Designing a minibinder for an Azospirillum hemerythrin-like protein

The target was a hemerythrin-like domain-containing protein from Azospirillum.

Target sequence: MASVTVSTTLYRDHHASVGQLVDRIESQLAAPSVASDPASLIATVRELFGIFAVHLSLEDSALYPRLLAHRDTRLRSTAARFQAEMGDLRGRFDLYRTRWPGPVAVAKDPAAFVRETRDVVAALKHRIGREDRELYDLIDRAGLASVA

Starting binder sequence: MKRKLTKEEKKLLRAELRVLRKQKDKFKKAYRENPDSEDAGDLFDGFTRFYKKVKKQIQSILKEYGDD

All structures and changes in binding described here were computed, not measured.

The first trial, Phe50→Gln + Gln57→Tyr in the binder, was strongly disfavored by the calculation. Phe50, on the second helix, had rested against the target's His14, Ile51 and Val54. The binder now sat differently: Gln50 hydrogen-bonded to the backbone of target Arg46, while position 57 left target Leu10 for His14, Ser17 and Ile51. The new aromatic ring may have claimed the patch vacated by the old one. The starting design remained the parent sequence, the basis for further swaps.

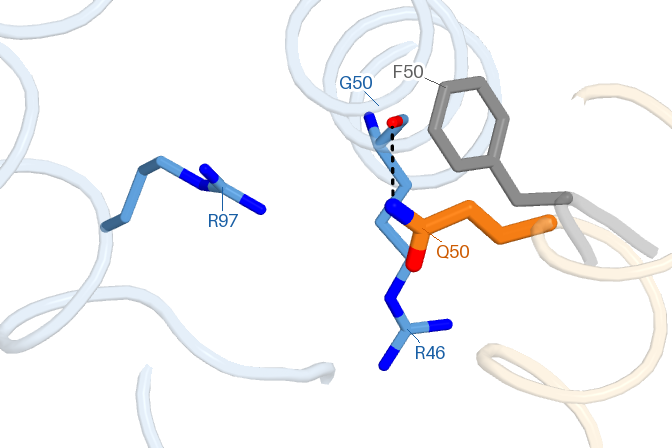
Phe50→Gln near target Arg46, Gly50 and Arg97, with the old binder laid onto the new pose, the old side chain gray, the new one orange and target residues blue. These views use one predicted model apiece and draw its polar contacts as dashes; the text follows the consensus of the predictions, so the two can differ.

Leu5→Phe + Phe47→Pro was also strongly disfavored, and the binder could not be placed reliably. Leu5, in a loop, had only grazed target Val6, whereas Phe47 had leaned on target Val54. Proline lacks a backbone amide hydrogen and probably disturbed the second helix, although the swaps were not tested separately.

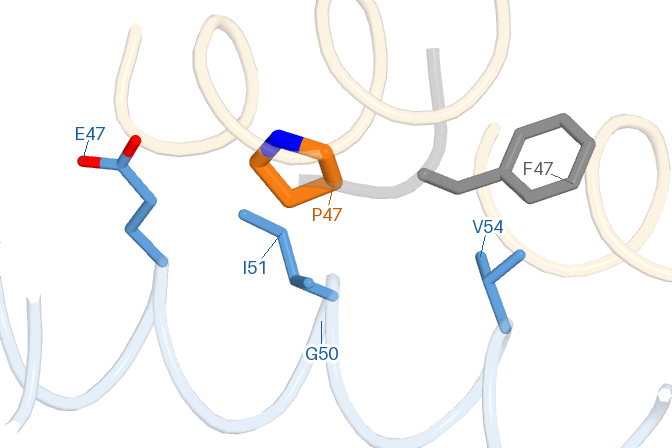
Phe47→Pro beside target Glu47, Gly50, Ile51 and Val54.

The calculation disfavored Glu16→Gln + Asp39→Glu. On the first helix, Gln16 kept the hydrogen bond to target Tyr11 and the contact with Leu58, but no longer packed against the tyrosine. On the second, Glu39 preserved the salt bridge to target Arg97 and also reached Arg46. A looser fit at Tyr11 was one possible cost.

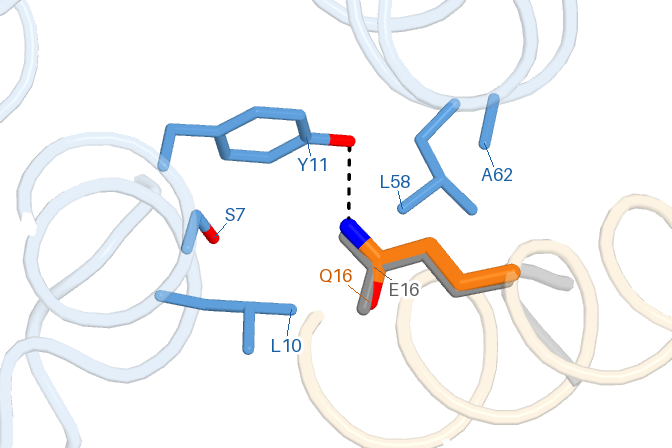
Glu16→Gln among target Leu10, Tyr11, Leu58 and Ala62.

Glu8→Arg + Phe50→Met was heavily disfavored and gave no dependable model of the complex. One swap reversed the charge of a first-helix residue that had touched target Leu144 and Ala145. The other replaced the ring facing target His14, Ile51 and Val54 with a flexible chain. Either could have been responsible.

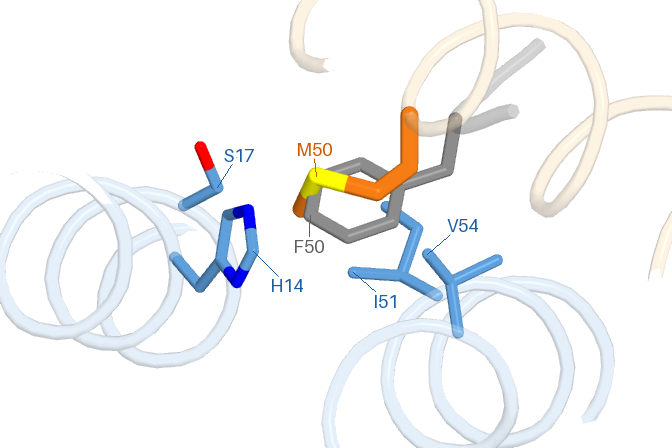
Phe50→Met with target His14, Ser17, Ile51 and Val54.

The calculation was indifferent to Glu38→Asp + Leu43→Glu, and the parent sequence stayed. The shorter Asp38 lost contact with target Gly102 and Pro103. Where Leu43 had touched target Gly50, Glu43 lay against Arg46 and Phe49 and formed a salt bridge with Arg97. An acid plausibly suited these basic neighbors, but the pair brought no net gain.

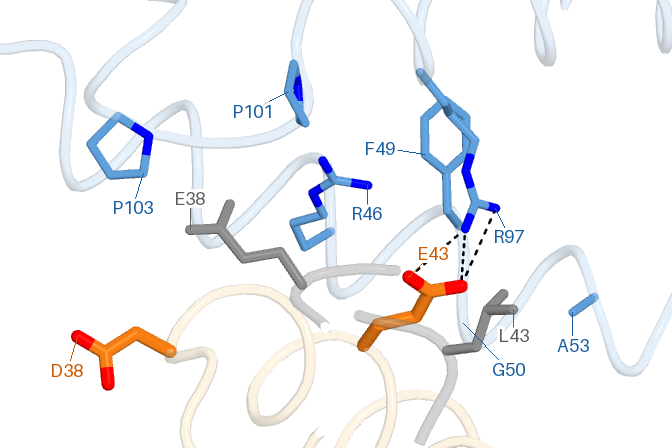
Leu43→Glu + Glu38→Asp near target Arg46, Phe49, Arg97 and Pro103.

Glu16→Ser + Gln23→Pro was strongly disfavored. These first-helix positions had hydrogen-bonded to target Tyr11 and Ser57, respectively, and now scarcely reached them. The salt bridge from binder Arg49 to target Glu47 disappeared too. Serine was probably too short, and proline may have distorted the helix.

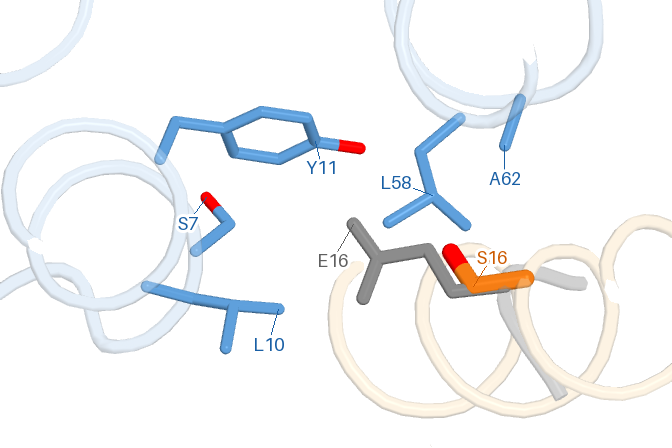
Glu16→Ser with target Tyr11, Leu58 and Ala62.

Leu12→Ile + Phe50→Gln was disfavored by a wide margin, leaving the binder's placement uncertain. Leu12, on the first helix, had nestled among target Ser7, Ala62, Leu63, Arg66 and Leu144. Isoleucine branches closer to the backbone and glutamine is polar, so the pair may have unsettled packing on both helices at once.

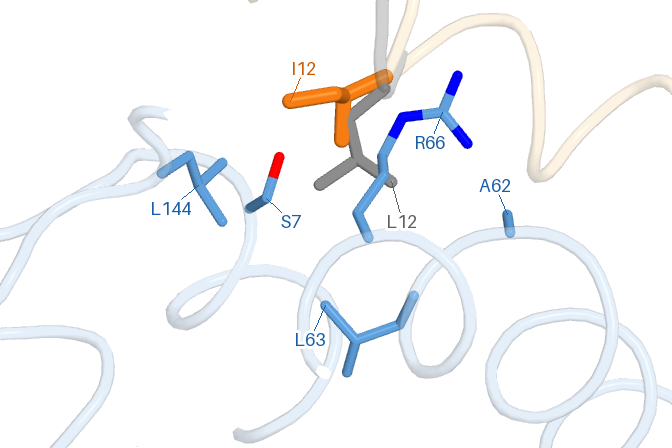
Leu12→Ile laid onto the earlier pose, near target Ser7, Ala62, Leu63, Arg66 and Leu144.

The calculation strongly disfavored Gly46→Tyr + Ile58→Val and found no convincing arrangement. Gly46, on the second helix, had just brushed target Glu47, Gly50 and Ile51, where a bulky ring probably lacked room. Valine also shortened a side chain that had reached target Leu10.

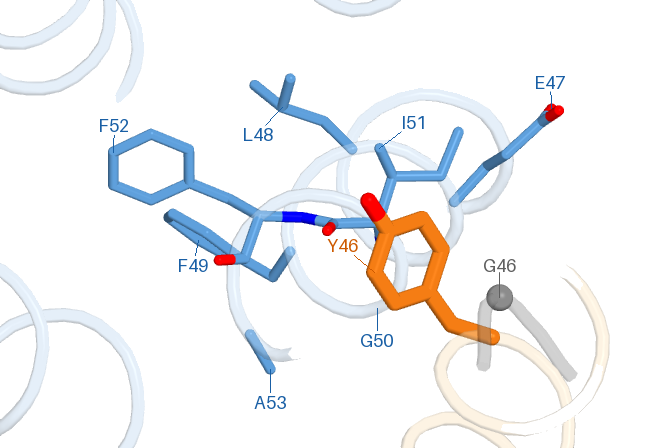
Gly46→Tyr laid onto the earlier pose, alongside target Glu47 through Ala53.

Lys2→Met + Asp39→Glu was favored by the calculation and became the parent sequence. Lys2, in the opening loop, had lacked a consistent partner, but the nonpolar Met2 settled against target Val6. The longer Glu39 again kept the salt bridge to target Arg97 and touched Arg46, as binder Leu43 now did too. Because Glu39 had also appeared in a disfavored pair, the accompanying swap seemed to make the difference.

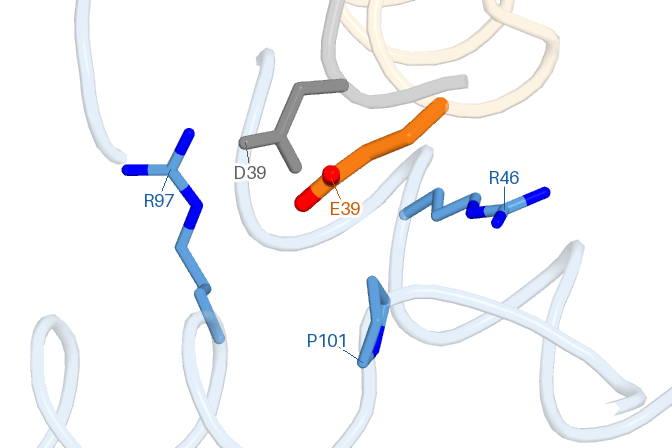
Asp39→Glu near target Arg46, Arg97 and Pro101, with the old binder laid onto the new pose.

Met2→Trp + Leu43→Phe was favored in turn, and both swaps were carried forward. Trp2 gave up the contact with target Val6. Leu43 had touched target Arg46 and Phe49, whereas Phe43 spread across Phe49, Gly50, Ala53 and Arg97. Binder Phe47 also gained target Gly50, and binder Phe50 gained target Ser17. A broad ring may suit the surface left open by small glycine and alanine residues, though a contribution from Trp2 could not be excluded.

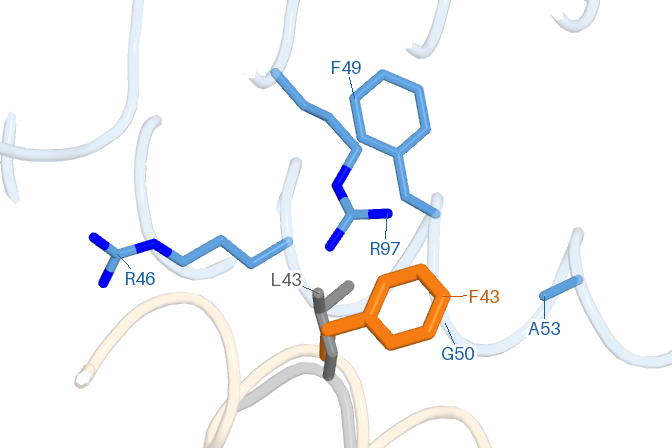
Leu43→Phe with target Arg46, Phe49, Gly50, Ala53 and Arg97.

Phe43→Tyr + Phe50→Arg was strongly disfavored, with no trustworthy pose. Tyrosine added a hydroxyl to the ring that had covered target Gly50 and Ala53, while arginine put a charge where phenylalanine had met target Ile51 and Val54. Burying either group without a polar partner would be expected to weaken binding.

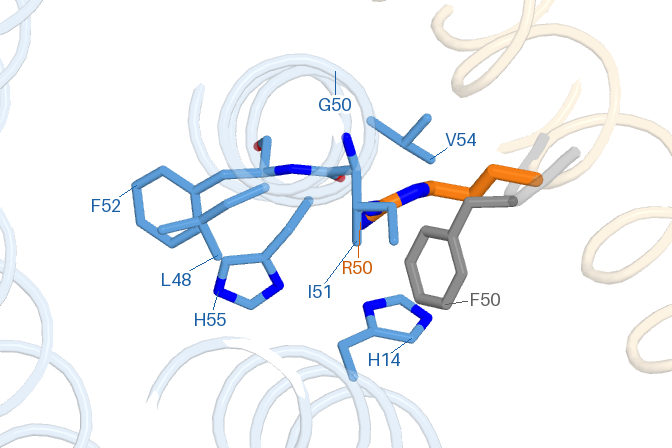
Phe50→Arg laid onto the earlier pose, near target His14, Ile51, Val54 and His55.

The calculation heavily disfavored Glu16→Gln + Phe50→Gln. Gln16 retained its contacts with target Tyr11 and Leu58, including the hydrogen bond. Gln50 stayed on target Ile51 and Val54 but lost His14 and Ser17. Farther off, binder Glu8 parted from target Leu144 and binder Val19 from target Leu58, suggesting a wider loosening, even though binder Arg18 moved clear of the similarly charged target Arg66.

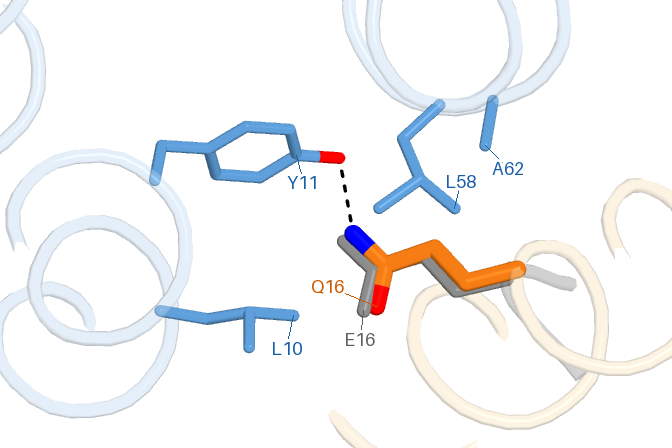
Glu16→Gln beside target Leu10, Tyr11, Leu58 and Ala62.

Gln23→Glu + Phe43→Leu was neither favored nor disfavored, and was not kept. Glu23 preserved the hydrogen bond to target Ser57. Leu43 returned to target Arg46 and Phe49, the neighboring contacts that had arrived with Phe43 vanished, and binder Lys53 lost a salt bridge to target Asp13. These losses did not explain the even result: either Glu23 compensated, or the ring mattered less than its contacts implied.

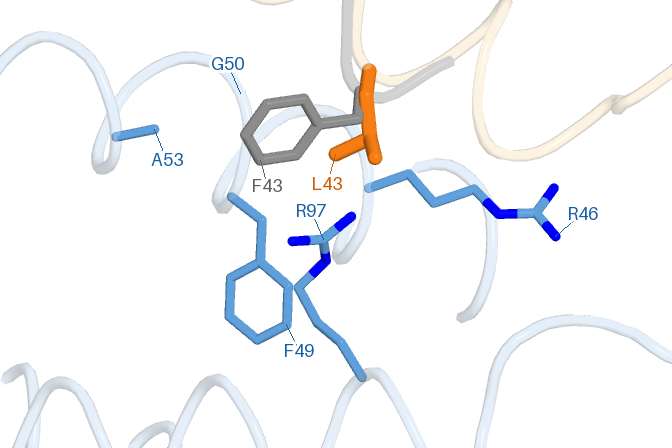
Phe43→Leu among target Arg46, Phe49, Gly50, Ala53 and Arg97.

Gln23→Ala + Phe47→Leu was disfavored by the calculation. Alanine could not supply the hydrogen bond to target Ser57, and Leu47 touched only target Gly50, where the ring had also covered Ala53 and Val54. Binder Ile58 gained target Leu10, but the salt bridge from binder Glu39 to target Arg97 was among several losses nearby. Both smaller side chains may have contributed.

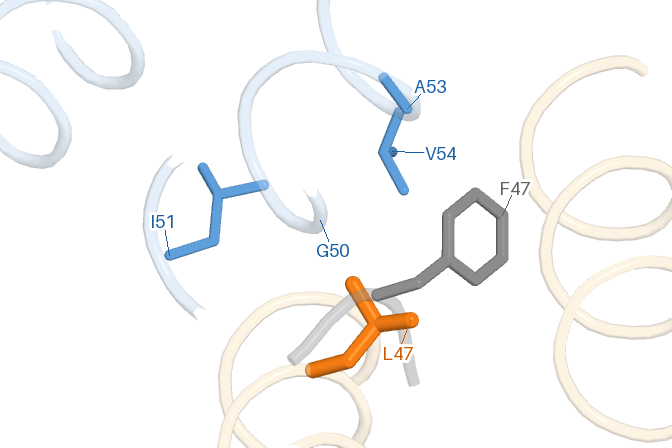
Phe47→Leu with target Gly50, Ile51, Ala53 and Val54.

Leu12→Asn + Phe50→Leu came out about level with the parent sequence, which was retained. Asn12 kept target Arg66 but lost Ala62, Leu63 and Leu144, while Leu50 still covered target His14, Ile51 and Val54. Binder Glu16 traded packing against target Tyr11 for a salt bridge with Arg66. Leucine appeared to be an adequate nonpolar substitute, and the new ion pair may have offset the lost packing.

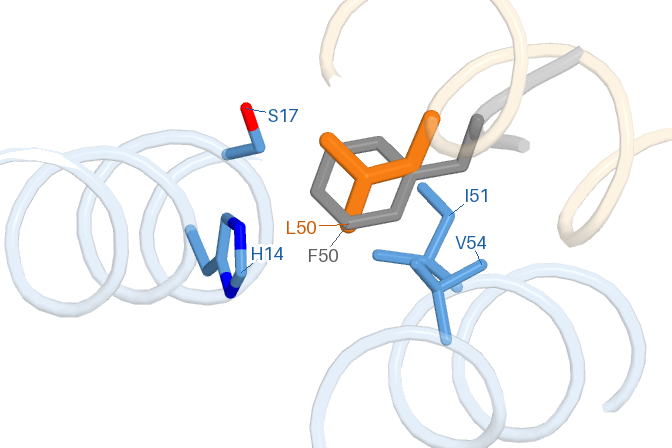
Phe50→Leu near target His14, Ser17, Ile51 and Val54.

The calculation strongly disfavored Leu20→Val + Gly46→Glu. The binder adopted another pose, in which neither new residue held a lasting contact. Shortening Leu20 had removed first-helix packing against target Leu58. In the original pose, Glu46 would probably have been crowded, like tyrosine before it, and possibly repelled by target Glu47.

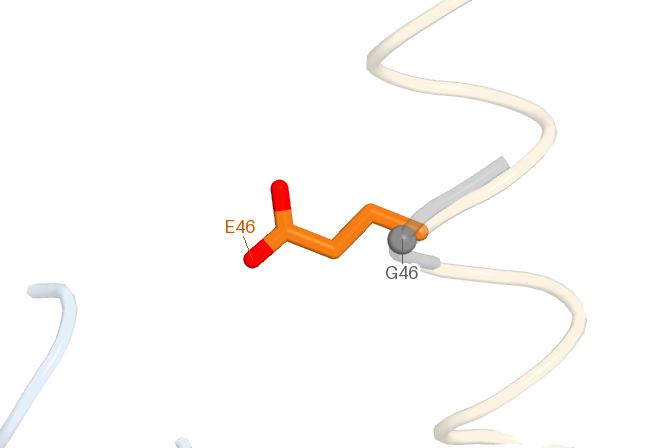
Gly46→Glu with the old binder laid onto the new pose and no target residue close enough to draw.

Leu13→Ile + Phe50→Gln was likewise strongly disfavored, and the binder again shifted. Position 13, on the first helix, went from skimming target Val6 and Leu10 to skimming Arg46. Gln50 kept only target Val54, losing His14, Ser17 and Ile51. In this setting glutamine seemed unable to hold the patch that the ring had covered.

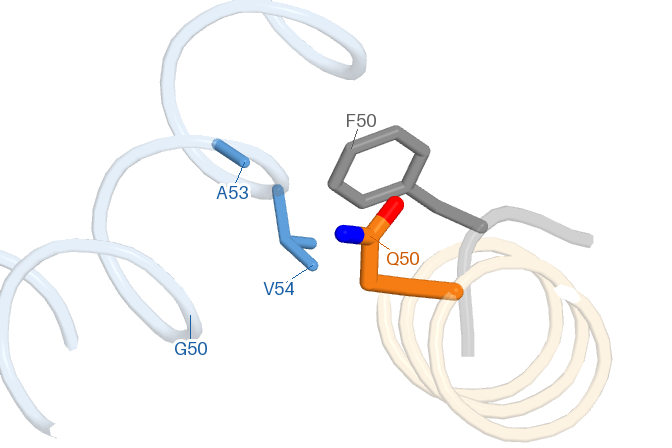
Phe50→Gln near target Gly50, Ala53 and Val54, with the old binder laid onto the new pose.

Phe50→Gln + Val54→Ser was favored by the calculation and became the parent sequence. The binder's Val54 had simply rested against target His14, whereas Ser54 hydrogen-bonded to it. One helical turn away, Gln50 lost target Ser17 but maintained His14, Ile51 and Val54. Binder Ile58 replaced Ile61 against target Leu10, and binder Lys53 lost its salt bridge to target Asp13. Every earlier pair containing Gln50 had been strongly disfavored, so serine may have supported the glutamine by giving the histidine a polar partner. Ser54 was not tested alone, however.

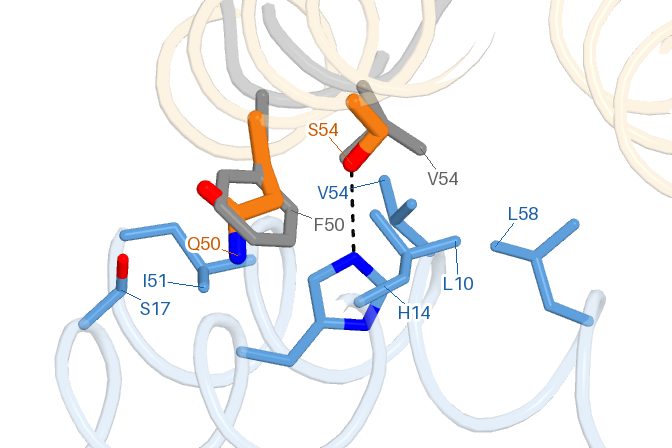
Phe50→Gln + Val54→Ser with target Leu10, His14, Ser17, Ile51 and Val54.

Lys11→Glu + Ile61→Leu made no appreciable difference to the calculation and was not adopted. Lys11, on the first helix, had made a backbone hydrogen bond with target Arg66, which Glu11 hardly touched despite its complementary charge. Leu61 met target Val6 as isoleucine had, suggesting that either nonpolar shape would serve.

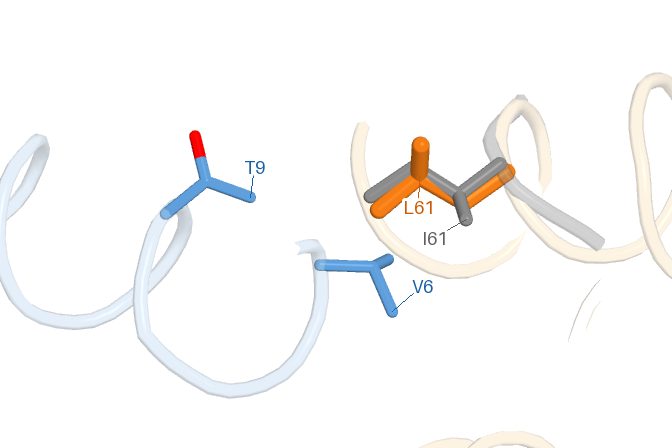
Ile61→Leu beside target Val6 and Thr9.

The best design carried Lys2→Trp + Asp39→Glu + Leu43→Phe + Phe50→Gln + Val54→Ser. It was strongly favored over the starting binder, and its interface was predicted with confidence.

Final binder sequence: MWRKLTKEEKKLLRAELRVLRKQKDKFKKAYRENPDSEEAGDFFDGFTRQYKKSKKQIQSILKEYGDD

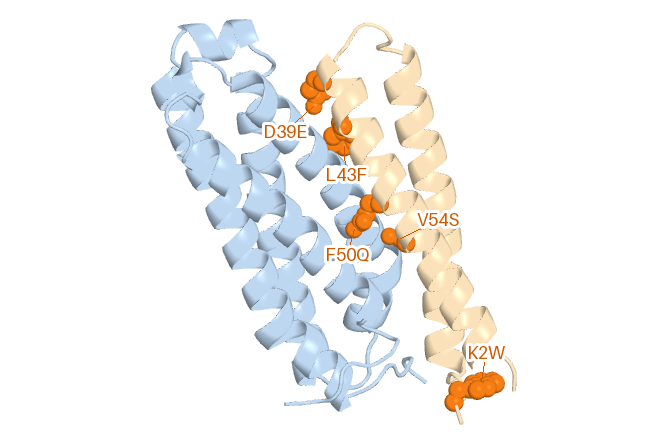
The whole final complex, with the target pale blue, the binder pale orange and the side chains that differ from the start as orange spheres.

Taken together, the predictions favored a binder that engaged this target with both helices, although paired swaps made each position's role an inference. On the first helix, they favored Glu16 hydrogen-bonding to target Tyr11, glutamine or glutamate at 23 reaching target Ser57, and nonpolar Val19 and Leu20 against target Leu58. Leu12 packed broadly around target Ala62 and Leu63, yet asparagine was tolerated there alongside Leu50.

On the second helix, the predictions favored complementary charges: acids at 39 and 42 for target Arg97 and Arg46, and Arg49 for target Glu47. Phenylalanines at 43 and 47 covered the surface around target Gly50, with position 43 appearing the more permissive. Facing target His14, Ile51 and Val54, position 50 accepted phenylalanine or leucine, but the best arrangement paired Gln50 with a small hydrogen-bonding serine at 54. Aliphatic residues at 58 and 61 met target Leu10 and Val6.

The predictions argued against proline within either helix, large side chains in place of Gly46, and shortening the polar residues at 16 and 23. They also disfavored every variant with methionine or arginine at 50, and every one with glutamine there unless Ser54 accompanied it.